The target is a YjbQ family protein from Thermoprotei.

Target sequence: MVTLITLESCGKGVYDITPRILEIVEKSGKNDGVVVVSSLSPLTAIITIEYESRLLGDLLKLIDELPVKDPYLQISLFPRSIALPLVNGDLELGSFQQVALLDLNADKGERKVGVTIL

Starting minibinder sequence: MIVDINDPDAKYRIPVEVKMPNGKYRPYIAYILKDASKPGEIVYAKINGKEYEAEVPRRDDLQ

In silico complex, binder last:
């Protein structure tokens, strides 16, 4: 079963969804397995990154400096889904690493993310 | 104190342990306007418009 996260985007940016994922995991009652996180909106991707504002700014600058300016091509360089180990009710990530939605849409609006716990 | 993980005007970096909805803590880097953090202080981290309880880790130069 896929559980949906609906989040309000303020436009192009990187949005931490880790707390929302862990809320879903907690409500599921599952403590061990695999969590698959999927971007379900156009021009969005799922990444893991240290959620620190300078690094996030550098990522967006790197994308802006790509020789290709088409955001539909730019977003294809990033995964639409990732799979993460679930161990003792927590996601196995590197220190300070979070799960984030990379959003290349210029406009504000609603974005959807799917969470599947296996 | 509320610390904004993504405050673009802040210039001081502090580590915080943010309490997740599953009751477990995860480390984040928060940005603040002035270096006023106190080790062990309970703060509220603002992540995407929502507030989460967080703790400033203790600094221990003698470990």

All structures and changes in binding described here are computed predictions, and none has been checked by experiment.

## Round 1

How does D7E + I42K, in a loop and strand 4 of the binder, affect binding?

Prediction: The variant is predicted to bind better and becomes the parent, the design that later replacements build on and are compared with. Binder D7 makes no lasting contact, the longer E7 just grazes target S53, and position 42 stays out of the interface. The backbones of binder P8 and A10 gain hydrogen bonds to target R54, and binder N48 gains one to target Y51. Binder R13 loses its salt bridge to target E52 but escapes the like charge of target R54. A better seated loop may explain the gain.

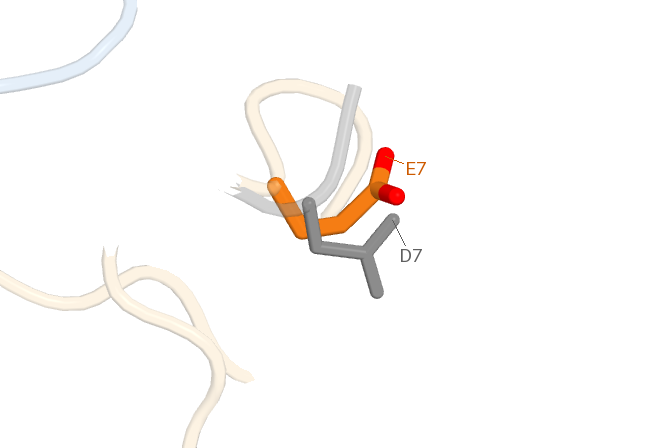
Close-up of D7E, with the old side chain gray and the new one orange; target residues, blue in these close-ups, are too distant to appear here. Only one of the repeated predictions is pictured each time, with dashes for its possible hydrogen bonds; the discussion ignores those that don't recur across predictions.

## Round 2

What happens when a binder loop receives N22A?

Prediction: N22A is predicted to impair binding greatly, so the parent stays. Binder N22 rests against target E26 and hydrogen-bonds to the backbone of target G89. The variant cannot be placed reliably on the target. Alanine has neither the reach nor the amide of asparagine, and either loss could matter.

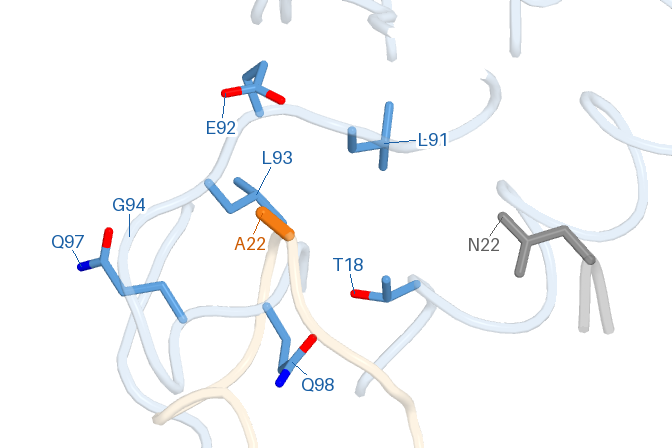
N22A laid onto the parent's pose, with target residues including T18, L91, L93 and Q98.

## Round 3

What does I5T + P8E do near the binder's N-terminus?

Prediction: This design is predicted to bind worse and is dropped. Binder I5 lies against target Y51, whereas the smaller, polar T5 only brushes target Y51 and S53. Binder E8 lacks the backbone hydrogen bond that P8 makes to target R54, and the bonds from binder N6 and A10 disappear too. Less hydrophobic surface, the loss of proline's rigidity, or both may loosen the loop.

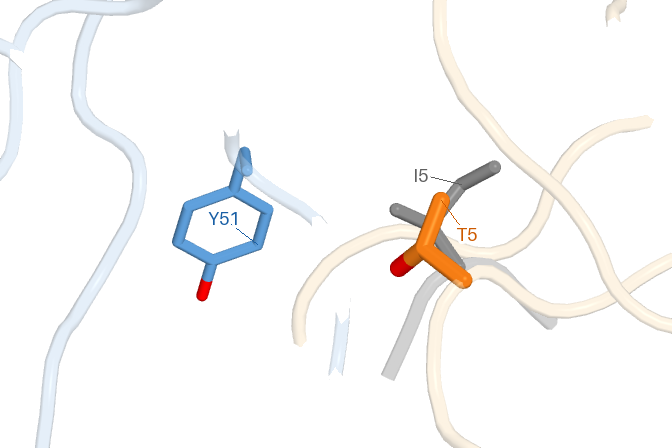
I5T beside target Y51.

## Round 4

How does the binder respond to E7R + P15G, in the N-terminal loop and strand 2?

Prediction: The pair is predicted to impair binding, leaving the parent in place. Binder R7 loses E7's light touch on target S53, and G15 has no side chain to replace P15 against target F96. Hydrogen bonds from binder P8 to target R54 and from binder N48 to target Y51 also go. Uncovering an aromatic ring is plausibly costly, but the charge reversal may contribute.

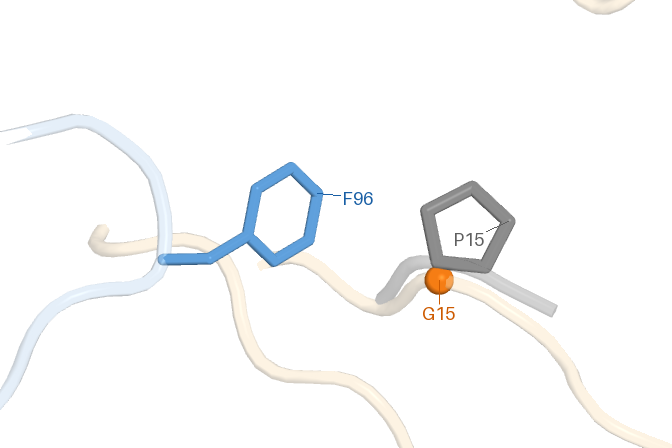
P15G next to target F96.

## Round 5

What follows from N6L + N22I, which makes two binder loop positions hydrophobic?

Prediction: The variant is predicted to bind worse and is set aside. Binder L6 trades a hydrogen bond to target Y51 for contact with target Y51, E52, S53 and L56. Binder I22 meets target L22, E26 and D90, but its side chain cannot bond to the target G89 backbone. Binder P8 and A10 also let go of target R54. Broader contact apparently fails to repay the lost polar pairings.

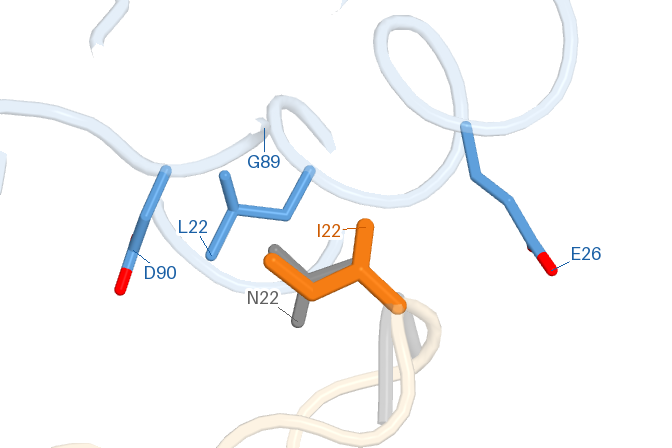
N22I among target L22, E26, G89 and D90.

## Round 6

What is the effect of K24T + Y28S in binder strand 3?

Prediction: These replacements are predicted to impair binding severely and are discarded. In the parent, binder K24 hydrogen-bonds to the target N88 backbone and lies along target D90. Binder Y28 hydrogen-bonds to target D16 and touches target Y51 and Q98. No dependable arrangement of the complex emerges for the variant. Both new side chains are probably too short for these roles, though their effects cannot be separated.

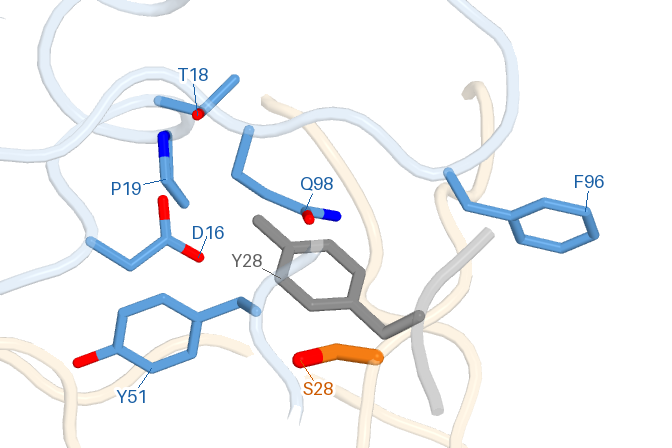
Y28S with target D16, T18, P19, Y51, F96 and Q98.

## Round 7

How does the binder fare with the loop replacements I5V + N22L?

Prediction: It is predicted to bind far worse, and the parent is retained. The variant's position on the target is too uncertain to read contacts from. Valine shortens the binder side chain that meets target Y51, while leucine removes the amide that bonds to target G89. Round 2 casts suspicion on losing binder N22, but valine may share the blame.

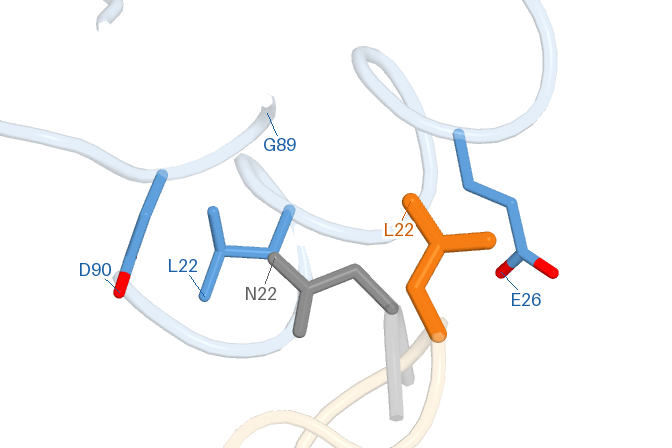
N22L near target L22, E26, G89 and D90.

## Round 8

What if E7D restores the binder's original aspartate while K42 remains?

Prediction: The reversal is predicted to impair binding, so E7 stays. Binder D7 loses the slight contact with target S53, the backbone bonds from binder P8 and A10 to target R54 vanish, and binder R13 again sits near that like charge. This supports a role for E7 in round 1. Since both acids carry the same charge, the difference probably lies in length or preferred loop shape.

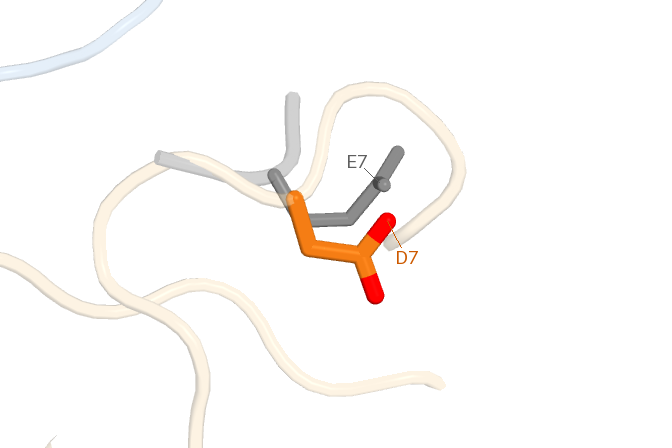
E7D, with no target residue near enough to draw.

## Round 9

What comes of P15T + L33Y, in binder strand 2 and a loop?

Prediction: The combination is predicted to improve binding and becomes the parent. Binder T15 lies against target F96 just as P15 does, and neither residue at binder position 33 engages the target. The contacts do not explain the gain. Threonine generally suits a strand better than proline, but neither replacement is tested alone.

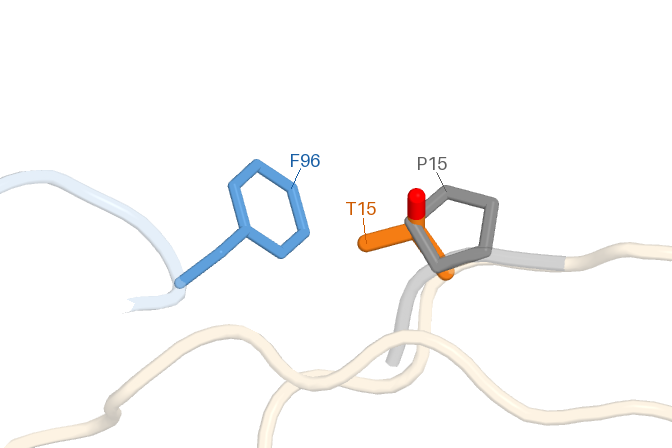
P15T beside target F96.

## Round 10

Does P21L, in the loop after binder strand 2, make a difference?

Prediction: Binding is predicted to stay about the same, and P21 is kept. Binder P21 touches target P19 and E23, while L21 reaches only E23. Binder R26 meanwhile shifts from target L93 to T18. The contact between the two prolines seems dispensable.

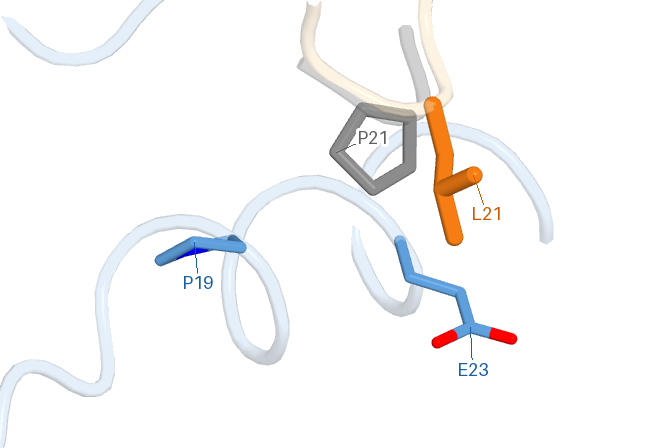
P21L with target P19 and E23.

## Round 11

What does M20Q + N48E do in binder strand 2 and the loop after strand 4?

Prediction: The design is predicted to bind much worse and is not kept. In the parent, binder M20 covers hydrophobic target P19 and L22, while binder N48 touches target Y15 and hydrogen-bonds to target Y51. The variant has no trustworthy placement. Glutamine may be too polar for its patch, and glutamate may be repelled by nearby target D16; either could be responsible.

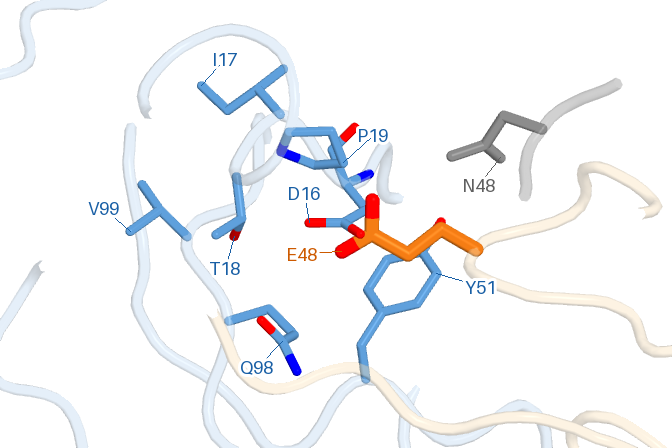
N48E laid onto the parent's pose, with target residues including D16, T18, Y51 and Q98.

## Round 12

What happens when Y31F removes a hydroxyl from binder strand 3?

Prediction: Y31F is predicted to impair binding sharply, so tyrosine stays. Binder F31 still lies against target E52 and R54 but cannot form Y31's hydrogen bond to E52. Binder I5 and N6 also lose their hold on target Y51, and the binder E7 backbone loses a hydrogen bond that it makes to target S53 in the current parent. The hydroxyl appears to secure both its acidic partner and, indirectly, the binder's N-terminal loop.

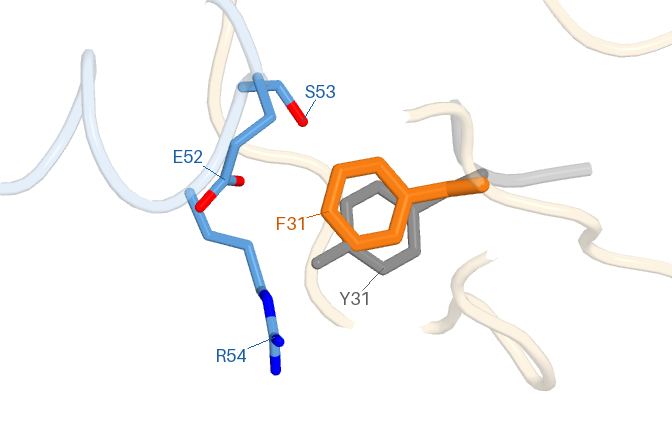
Y31F with target E52, S53 and R54.

## Round 13

How does Y44I in binder strand 4 change things?

Prediction: This variant is predicted to bind better and takes over as parent. Neither side chain makes lasting contact with the target, but binder N48 gains a hydrogen bond to the target D16 backbone. The effect is presumably indirect: isoleucine favors strands and may help position the loop that follows.

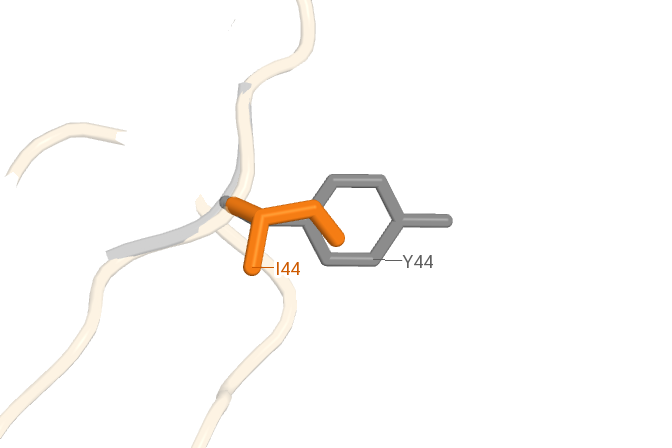
Y44I, with no target residue within drawing range.

## Round 14

What results from I5V + V43I, in the binder's N-terminal loop and strand 4?

Prediction: The pair is predicted to impair binding greatly and is dropped. Binder V5 loses the contact that I5 makes with target Y51, and position 43 stays off the interface. Hydrogen bonds from binder N6, E7 and P8 to target Y51, S53 and R54, respectively, are lost. The loop seems to slip, whether through the shorter valine, the bulkier isoleucine or their combination.

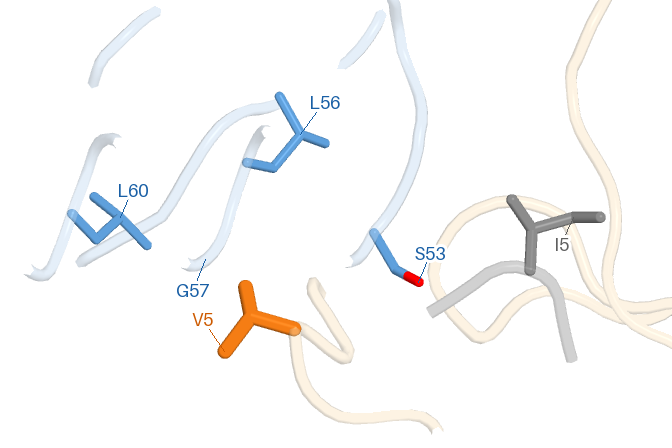
I5V with the parent laid onto the new pose, showing target S53, L56, G57 and L60.

## Round 15

And how does I5V + R58E, near opposite ends of the binder, behave?

Prediction: It is predicted to bind about as well as the parent, which stays. Here binder V5 keeps the contact with target Y51, and neither R58 nor E58 of the binder engages the target. Valine can apparently serve at position 5, so the large losses in rounds 7 and 14 probably depend on the accompanying replacements.

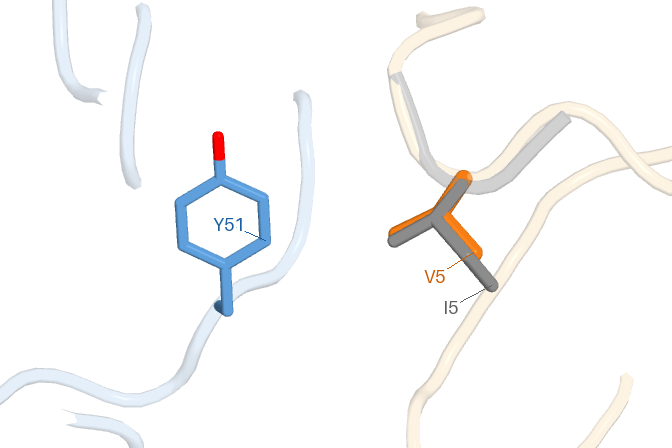
I5V against target Y51.

## Round 16

What does lengthening two binder loop acids with D35E + D60E do?

Prediction: No appreciable change in binding is predicted, and the pair is not adopted. Neither position holds on to the target before or after, and the charges are preserved, which fits a neutral result.

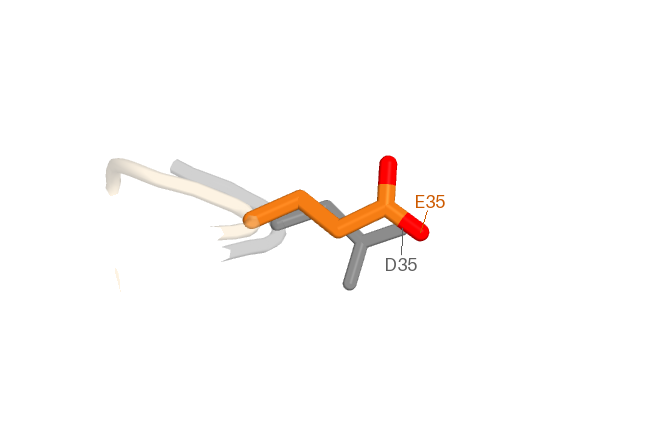
D35E, with no target residue close enough to show.

## Round 17

How does K24R + R26M in binder strand 3 compare with the parent?

Prediction: The two designs are predicted to bind similarly, so the parent remains. Binder R24 keeps the hydrogen bond to the target N88 backbone and adds a salt bridge to target D90. Binder M26 touches target T18 and Q98, giving up R26's contact with target L93 and its hydrogen bonds to the target Q97 backbone and Q98. Binder N22 also loses its bond to target G89, so that bond is not always essential. Gains and losses may cancel.

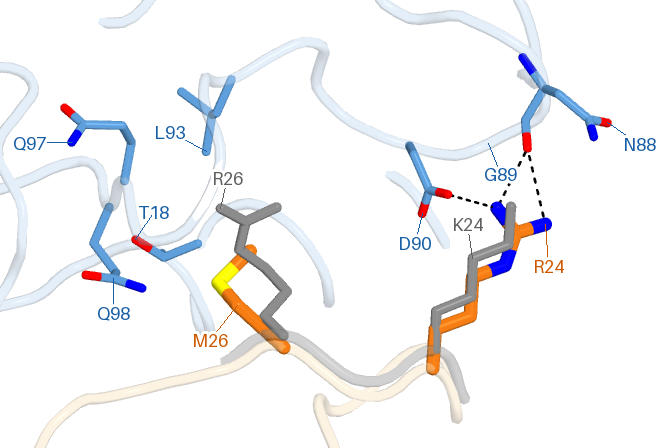
K24R + R26M with target T18, N88, G89, D90, L93, Q97 and Q98.

## Round 18

What is the effect of Y31I + Y52H in binder strands 3 and 5?

Prediction: The variant is predicted to bind far worse and is discarded. Binder I31 touches target E52 but loses the hydrogen bond to it and the contact with target R54. Binder H52 fails to keep Y52's contact with target P19. Bonds from the binder's N-terminal loop to target Y51 and R54 also break. This echoes round 12, although Y52H may add to the loss.

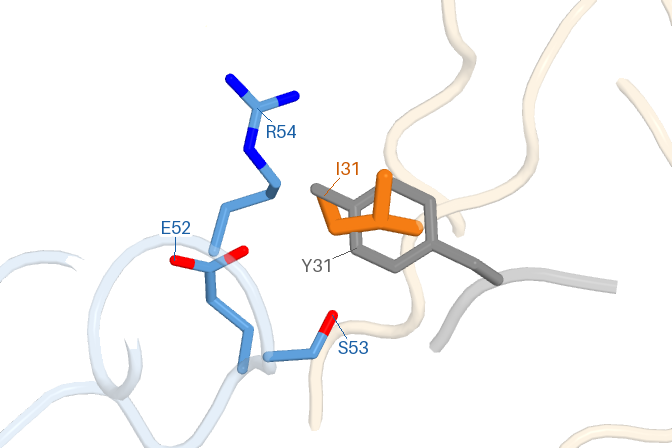
Y31I with target E52, S53 and R54.

## What the predictions favor

The best design is the parent from round 13. It carries D7E + P15T + L33Y + I42K + Y44I and is predicted to bind far better than the starting design.

Final sequence: MIVDINEPDAKYRITVEVKMPNGKYRPYIAYIYKDASKPGEKVIAKINGKEYEAEVPRRDDLQ

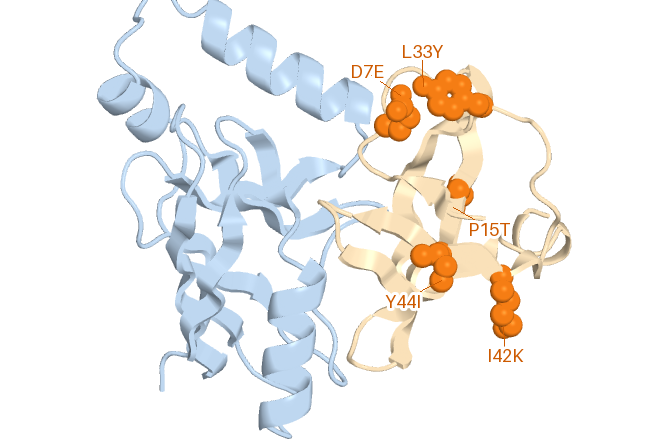
The final complex, with the target pale blue, the binder pale orange and side chains that differ from the start as orange spheres.

Around target Y51 to R54, the predictions favor tyrosine at binder position 31, with its hydroxyl bonded to target E52, and glutamate over aspartate at position 7. They also favor an N-terminal loop that offers a hydrophobic side chain at 5 and a hydrogen-bonding one at 6 to target Y51, and backbone bonds to target S53 and R54. Binder position 22 does best as asparagine, beside target E26 and G89. Away from direct contact, isoleucine is preferred to tyrosine at binder position 44.

Evidence from paired replacements is less certain. It favors hydrophobic cover from binder M20 and Y52 over target P19, a side chain such as binder T15 against target F96, and a long basic residue at binder position 24 near target D90. Binder Y28 and N48 supply uncharged hydrogen-bonding groups around target D16 and Y51.

The changes to avoid are removing the hydroxyl of binder Y31, exchanging interface asparagines for nonpolar residues, and cutting large contact residues down to small ones. Even conservative replacements deserve caution when they might unseat the binder's N-terminal loop.